Designing a minibinder against a DUF3052 family protein

The target is a DUF3052 family protein from Actinomycetes: MVVQELGWDDDVDDDVRAAIEEQIGADLVDEESDEIVDVVLLWWREEDGDLVDALISAIGPLADNGVVWVCSPKTGRDGHVEPSEIAEAAPTVGLSQTSNVAVGEQWAGARLVAPKTVKSKR

The starting binder is: QSSFFLGKFFNFKSFEEFQEFAEEVAKELDYDALLRGFKSYEGSPEAFAIFMVMDAEIERRKREAQ

This is the structural model for those sequences.
């Protein structure tokens, strides 16, 4: 299993990062990796810019049926992003928000996946 | 629903018990059970890591089942 980390800064939850690396038995890959990834873990704050642009980058290396987790500071913390904003951004890159869960004690994670593939003609 | 499934949502005694539960429900491709089990440990970095990995494993197995 390959997990890519995007949006790292010194505010991320190091316990979450360490727990993920322990579970997969490997380091997280960074934005410069050319590997196909099963999960993209995106740390995202209000001041980080355009979420749609970040999601375009996230889906590039994503394997079929891969999962994107958008992790934002919880309500009340600086940089908090409303779940509805994430849910509105996801369809623009062909993803849908399906779940919202706690990521450690300080972050909220939004699960984004491709909906069931529609039949493609062109 | 299996009694294993229902009992596990209410009685996880340790992190290892949650991990064993998560691995079993992932084998059955039961995302809803996985999410409900994780919600009992919500806030734990370790529980999120297990949940995220087992969720991704379910999605990969769905792809392979085609």
């Amino acid at each position: 299993m390959v997990v890519q980390e995007l949006g790292w800064d010194d505010d991320v939850d190091d316990d979450v990062r360490a727990a993920i690396e322990e579970q997969i038995g490997a380091d997280l890959v960074d934005e410069e990796s050319d590997e196909i990834v099963d999960v993209v873990l995106l740390w995202w704050r209000e001041e980080d810019g355009d979420l749609v642009d970040a999601l375009i980058s996230a889906i590039g290396p994503l394997a079929d049926n891969g999962v994107v987790w958008v992790c934002s500071p919880k309500t009340g913390r600086d940089g908090h992003v409303e779940p509805s904003e994430i849910a509105e951004a996801a369809p623009t890159v062909g993803l849908s928000q399906t779940s919202n869960v706690a990521v450690g004690e300080q972050w909220a994670g939004a699960r984004l996946v491709a909906p069931k593939t529609v039949k493609s003609k062109r | 629903q299996s009694s294993f499934f229902l009992g596990k949502f209410f009685n996880f005694k340790s992190f290892e018990e949650f991990q064993e539960f998560a691995e079993e429900v992932a084998k059955e491709l039961d995302y809803d059970a996985l999410l409900r089990g994780f919600k009992s440990y919500e806030g734990s970095p370790e529980a999120f890591a297990i949940f995220m990995v087992m969720d991704a494993e379910i999605e990969r197995r769905k792809r392979e089942a085609q």

Every structure here, and every gain, loss or lack of change in binding, is a computed estimate rather than a measurement.

Does changing the binder's alanine 56 to leucine sacrifice predicted binding strength?

Result: No, it is preserved. In helix 4, Leu56 keeps alanine's contact with target Met1 and reaches Asp38, but binder Met52 and Arg63 lose contacts, perhaps cancelling the gain. The starting design remains the template, the best design so far, on which each variant is built.

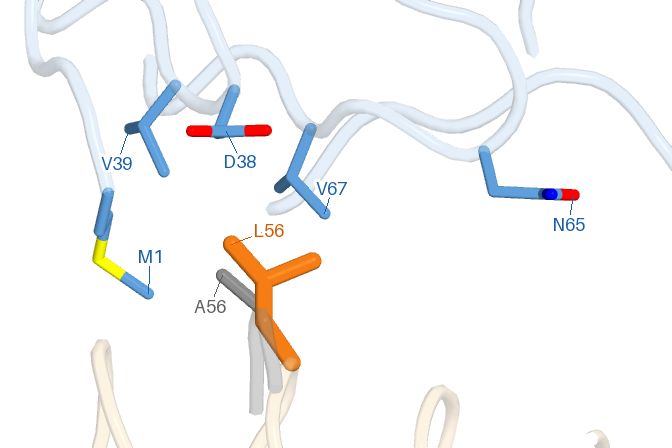
Alanine 56 to leucine near target Met1 and Asp38, with the old side chain gray, the new one orange and target residues blue. The close-ups each come from a single predicted structure, whose polar contacts are dashed; only those that persist from model to model count as bonds in the text.

Relative to the template, would glutamine 66 to asparagine be expected to raise or lower binding?

Result: Neither; it would likely leave binding unchanged. The binder's last residue only grazes the target, at Asn65 before and Lys121 after, so shortening it probably matters little. Gln66 stays.

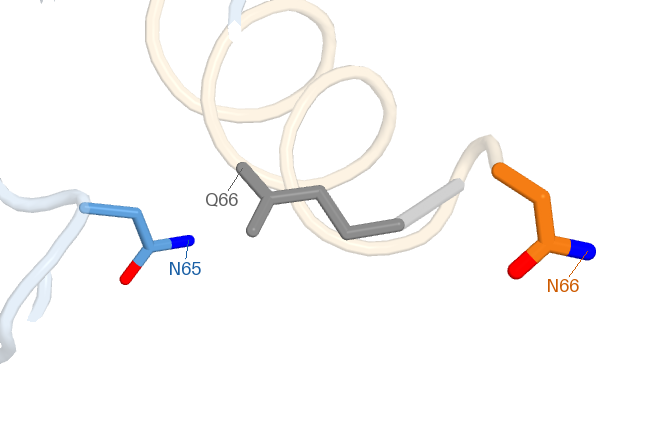
Glutamine 66 to asparagine, shown with target Asn65.

Is the glutamine 19 to histidine variant expected to keep, gain or lose binding?

Result: It is likely to keep it. In helix 2, His19 turns a faint contact with target Gln23 into a hydrogen bond, which may be worth little more than bonding to water. The template is unchanged.

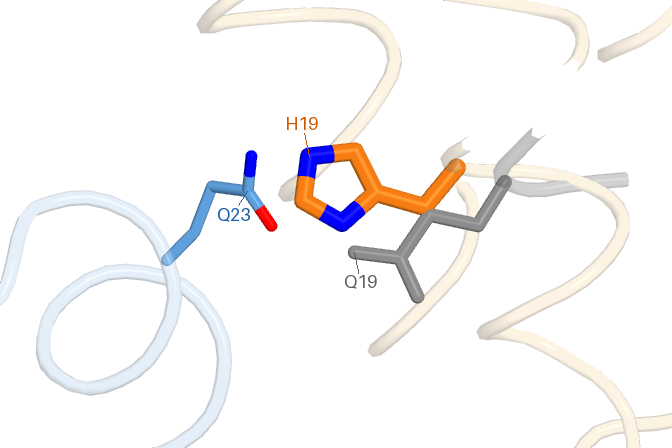
Glutamine 19 to histidine beside target Gln23.

Does valine 53 to phenylalanine cost any predicted binding strength?

Result: No, it holds steady. Val53 in helix 4 rests against target Gln23, and the larger ring also reaches Met1 and Ile24. Neighboring binder Met52, however, loses target Val3 and Trp69, suggesting a trade of one hydrophobic fit for another. Val53 stays.

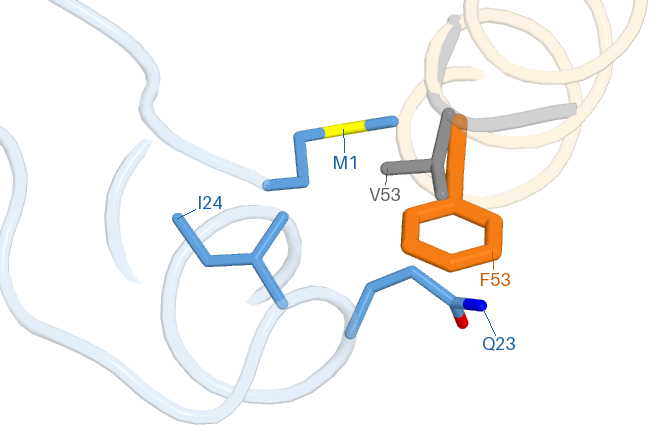
Valine 53 to phenylalanine among target Met1, Gln23 and Ile24.

Would alanine 49 to tryptophan be expected to raise or lower binding relative to the template?

Result: Lower it, most likely. Ala49 in helix 4 sits against Ala19 and Ile20 on a target helix. Tryptophan keeps both and adds Gln23, while binder Pro45 loses target Val16. The bulky ring may prop apart helices that alanine lets lie close, and it is not adopted.

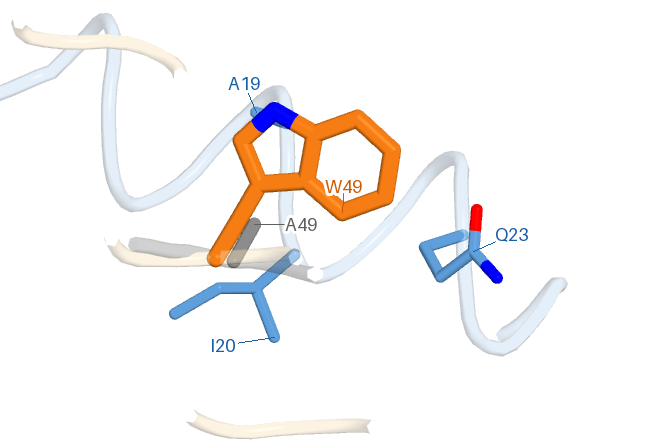
Alanine 49 to tryptophan against target Ala19, Ile20 and Gln23.

Is a variant pairing glutamate 42 to leucine with glutamate 46 to asparagine expected to keep, gain or lose binding?

Result: It is likely to keep it. Leu42, in a loop, gives up glutamate's packing and backbone hydrogen bond at target Ala102, while Asn46 in helix 4 settles against target Ala19. The effects may offset each other, and neither substitution is retained.

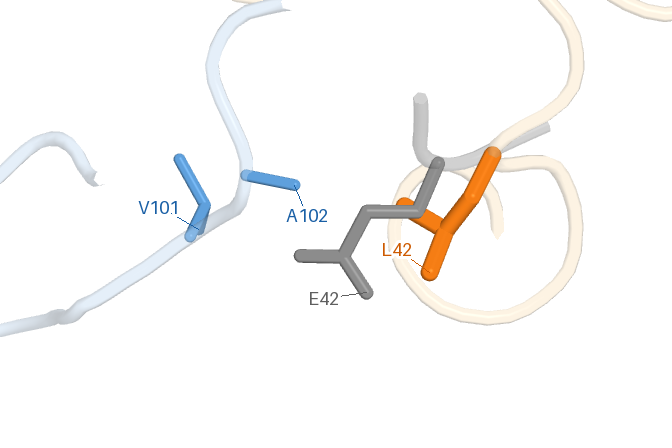
Glutamate 42 to leucine near target Val101 and Ala102.

Does proline 45 to threonine sacrifice modelled binding strength?

Result: No, it is preserved. At the start of helix 4, threonine still meets target Asp15 and Val16 but loses proline's contact with Gly104, which appears dispensable. The template keeps Pro45.

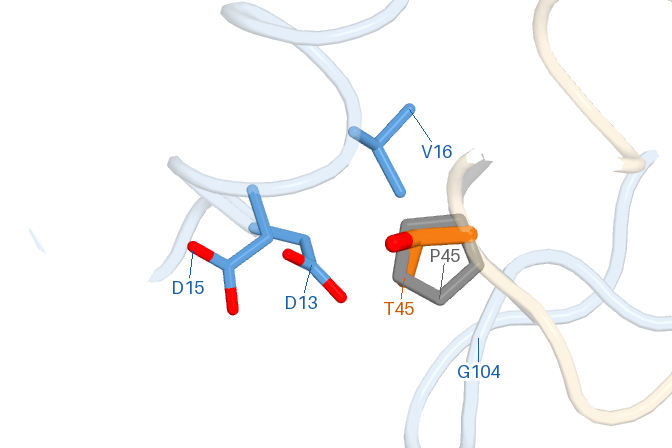
Proline 45 to threonine with target Asp15, Val16 and Gly104.

Would glutamine 19 to glutamate together with lysine 39 to arginine be expected to raise or lower binding?

Result: Raise it, most likely. Lys39 in helix 3 only brushes target Asn100 and Val101, whereas arginine, rich in hydrogen-bond donors, bonds to the Asn100 backbone. Binder Glu42 also gains contact with target Val101, and position 19 remains marginal. Arginine is the more plausible cause, though it is not tested alone. Both substitutions enter the template.

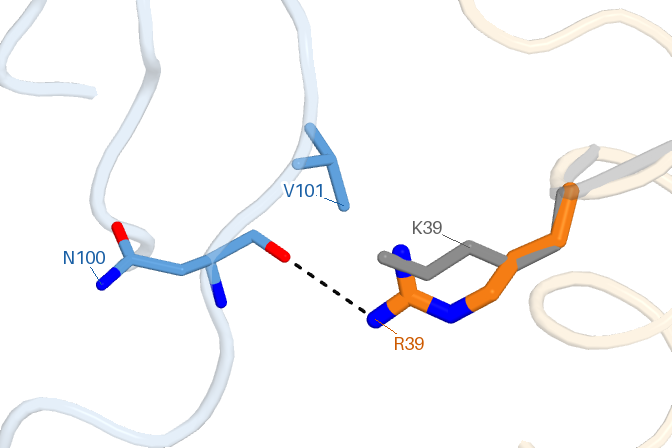
Lysine 39 to arginine beside target Asn100 and Val101.

Is binding expected to be kept, gained or lost with tyrosine 31 to glutamate, glycine 43 to glutamine, arginine 63 to aspartate and glutamine 66 to arginine?

Result: A large loss is predicted. Glu31 in helix 3 forfeits tyrosine's hydrogen bond to target Ser99 and its packing against Arg111. Asp63 in helix 4 loses arginine's salt bridge to target Asp38 and its bond to the Asp64 backbone, and these acidic residues may repel it. Loop positions 43 and 66 make little contact before or after. The blame cannot be apportioned, and the variant is dropped.

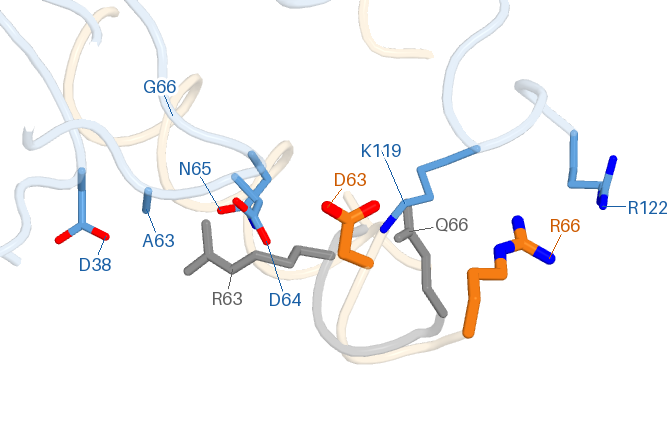
Arginine 63 to aspartate and glutamine 66 to arginine, with target Asp38, Asp64 and Asn65.

Does combining proline 45 to threonine with phenylalanine 51 to histidine sacrifice predicted binding strength?

Result: Yes, it does. Phe51 in helix 4 lies against Trp69 and Val101 on the target's strands, and the smaller, more polar histidine retains only Trp69. Since Thr45 alone is neutral on the earlier template, poorer coverage of this hydrophobic patch is the likely cause. The template stands.

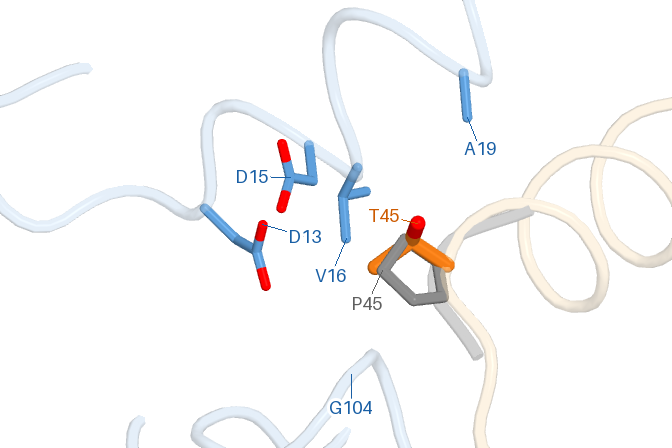
Proline 45 to threonine near target Asp15, Val16, Ala19 and Gly104.

Would glutamine 1 to glycine, phenylalanine 9 to asparagine, phenylalanine 38 to tyrosine and glutamate 42 to glycine together be expected to raise or lower binding?

Result: Raise it, most likely. Tyr38 in helix 3 keeps the ring contact with target Val101 and takes over the hydrogen bond to the Ala102 backbone from binder Glu42. Gly42 has no lasting contact, but its flexibility may help neighboring Gly43 form a new backbone-to-backbone bond with target Gly104. Positions 1 and 9 lie off the interface. No substitution can be credited alone, and all four join the template.

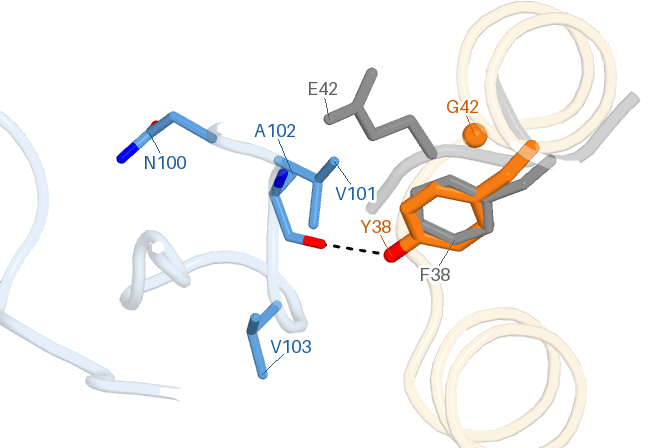
Phenylalanine 38 to tyrosine and glutamate 42 to glycine along target Asn100 to Val103.

Is the variant with tyrosine 31 to phenylalanine and phenylalanine 48 to leucine expected to keep, gain or lose binding?

Result: It is likely to keep it. Phe31 still leans on target Arg111 but lacks the hydroxyl that bonds to Ser99. Leu48 in helix 4 holds target Val16 and Val103 while losing Trp69 and Val101, and the binder's Gly43 bond also disappears. The contacts do not explain why these losses are tolerated. The template is unchanged.

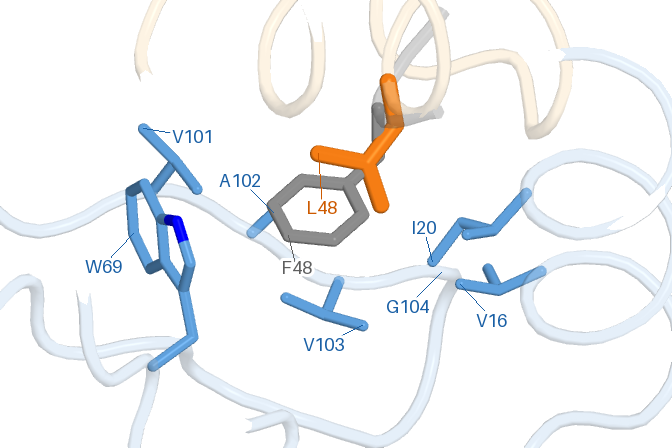
Phenylalanine 48 to leucine among target Val16, Trp69, Val101 and Val103.

Do lysine 62 to arginine and arginine 63 to lysine sacrifice computed binding strength?

Result: No, it is preserved. In helix 4, Lys62 sits near the like-charged target Lys116, whereas Arg62 has no stable partner. Lys63 replaces the bond to the backbone of target Asp64 with a salt bridge to that residue, apparently an even exchange. Neither is carried forward.

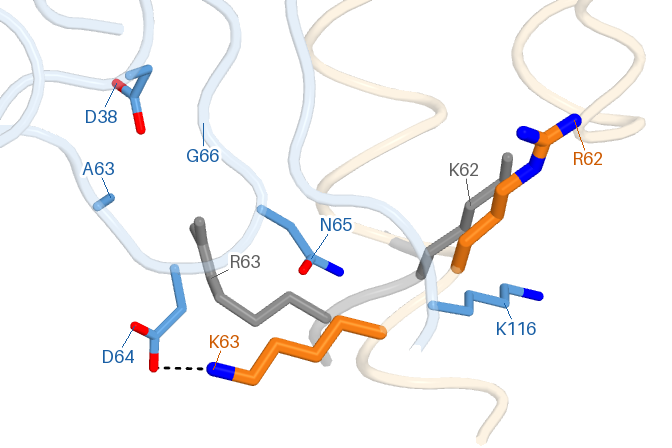
Lysine 62 to arginine and arginine 63 to lysine, with target Asp64, Asn65 and Lys116.

Would tyrosine 31 to phenylalanine, arginine 39 to aspartate, glutamate 46 to lysine and lysine 62 to leucine together be expected to raise or lower binding?

Result: Neither, most likely. Phe31 keeps target Arg111 but loses the Ser99 bond, and Asp39 loses the bond to target Asn100. Leu62 removes a positive charge near target Lys116, which might compensate, while position 46 still only skims target Ala19. Arg39 thus seems replaceable in this combination, but the template stays as it is.

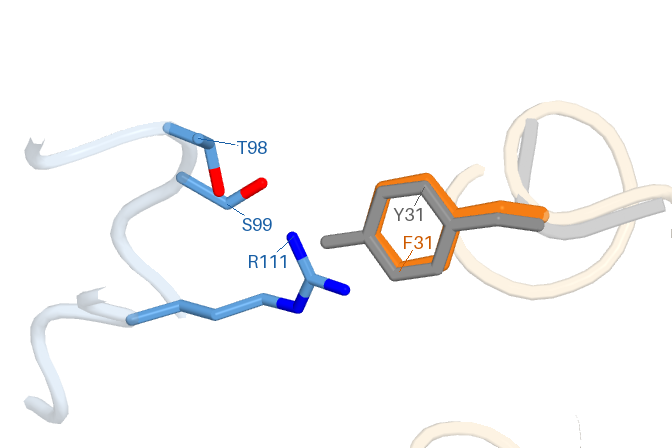
Tyrosine 31 to phenylalanine beside target Thr98, Ser99 and Arg111.

Is the phenylalanine 10 to tyrosine variant expected to keep, gain or lose binding?

Result: It is likely to keep it. Neither ring at this loop position engages the target consistently, so the added hydroxyl presumably has little to offer. Phe10 stays.

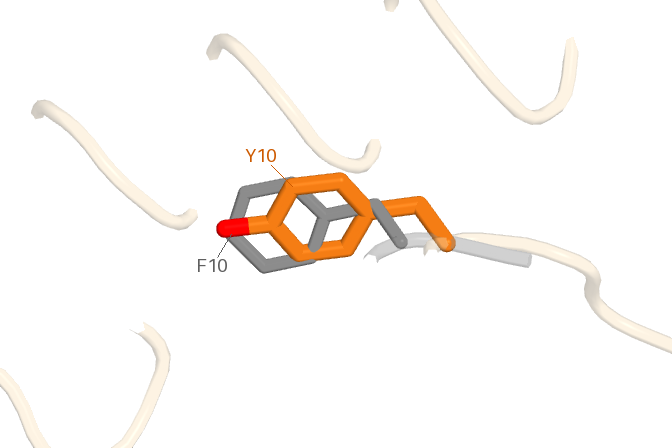
Phenylalanine 10 to tyrosine, with no target residue near enough to draw.

Do leucine 35 to tyrosine, tyrosine 38 to valine, valine 53 to asparagine and arginine 63 to lysine sacrifice predicted binding strength?

Result: Yes, they do. Tyr35 in helix 3 fits more closely against target Ser99 and Val101, but the short Val38 loses both Val101 and the Ala102 bond. Polar Asn53 loses target Met1, and binder Met52 parts from target Val3 and Trp69. Lys63, tolerated earlier, again pairs with target Asp64. Positions 38 and 53 are the likeliest causes, though neither is isolated. The variant is set aside.

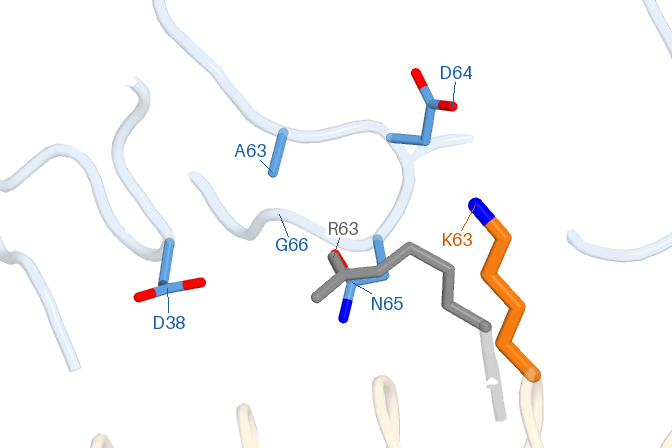
Arginine 63 to lysine near target Asp38, Asp64 and Asn65.

Relative to the template, would serine 2 to proline be expected to raise or lower binding?

Result: Raise it, most likely. Neither residue stays in touch with the target, so the contacts offer no explanation. Proline often suits the first turn of a helix and may steady helix 1. Pro2 joins the template.

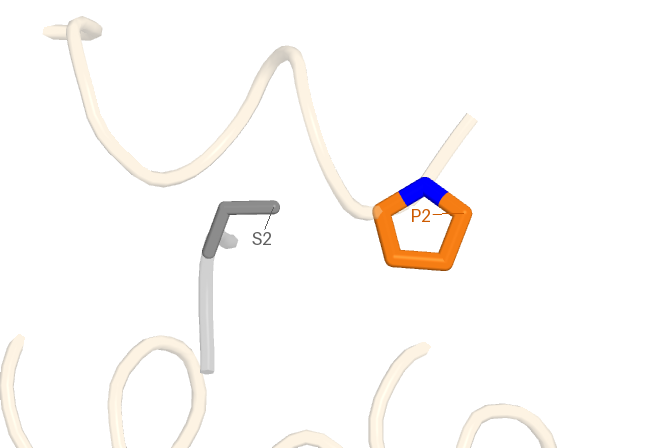
Serine 2 to proline, with the old binder overlaid on the new pose and no target residue near enough to draw.

This variant is the best overall and is predicted to bind far better than the starting design. It carries Gly1, Pro2, Asn9, Glu19, Tyr38, Arg39 and Gly42.

Its sequence is: GPSFFLGKNFNFKSFEEFEEFAEEVAKELDYDALLRGYRSYGGSPEAFAIFMVMDAEIERRKREAQ

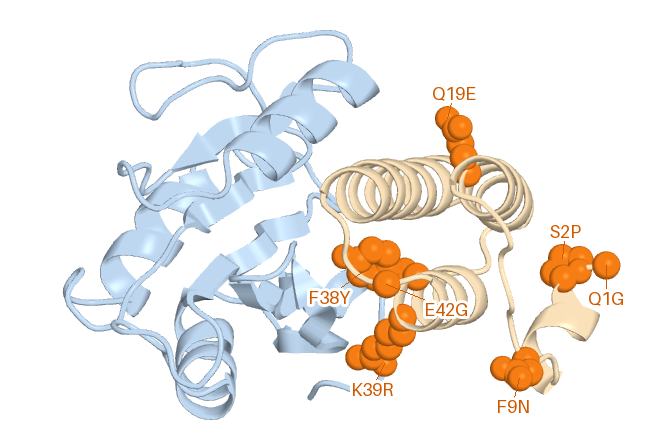
The final complex, with the target pale blue, the binder pale orange and side chains that differ from the start as orange spheres.

What does this target want from a binder? The predictions favor a hydrophobic face on helix 4, with Phe48, Phe51 and Met52 covering the target patch around Ile20, Trp69 and Val101. Position 49 does better small, and position 51 appears to prefer a nonpolar ring. Leucine is tolerated at 48 in the combination tried, and extra bulk at 53 or 56 brings no benefit.

Around that core, the predictions favor hydrogen bonds to the target backbone from Asn100 to Gly104, supplied by binder Arg39, Tyr38 and Gly43 in a glycine-rich loop, although not every bond is essential. The best design also holds target Arg111 with an aromatic ring at 31 and the acidic Asp55 and Glu59, and places a positive residue at 63 beside target Asp64. The models argue against tryptophan at 49 and histidine at 51 and, less certainly because these come in groups, against acidic residues at 31 or 63, a short side chain at 38 and a polar one at 53.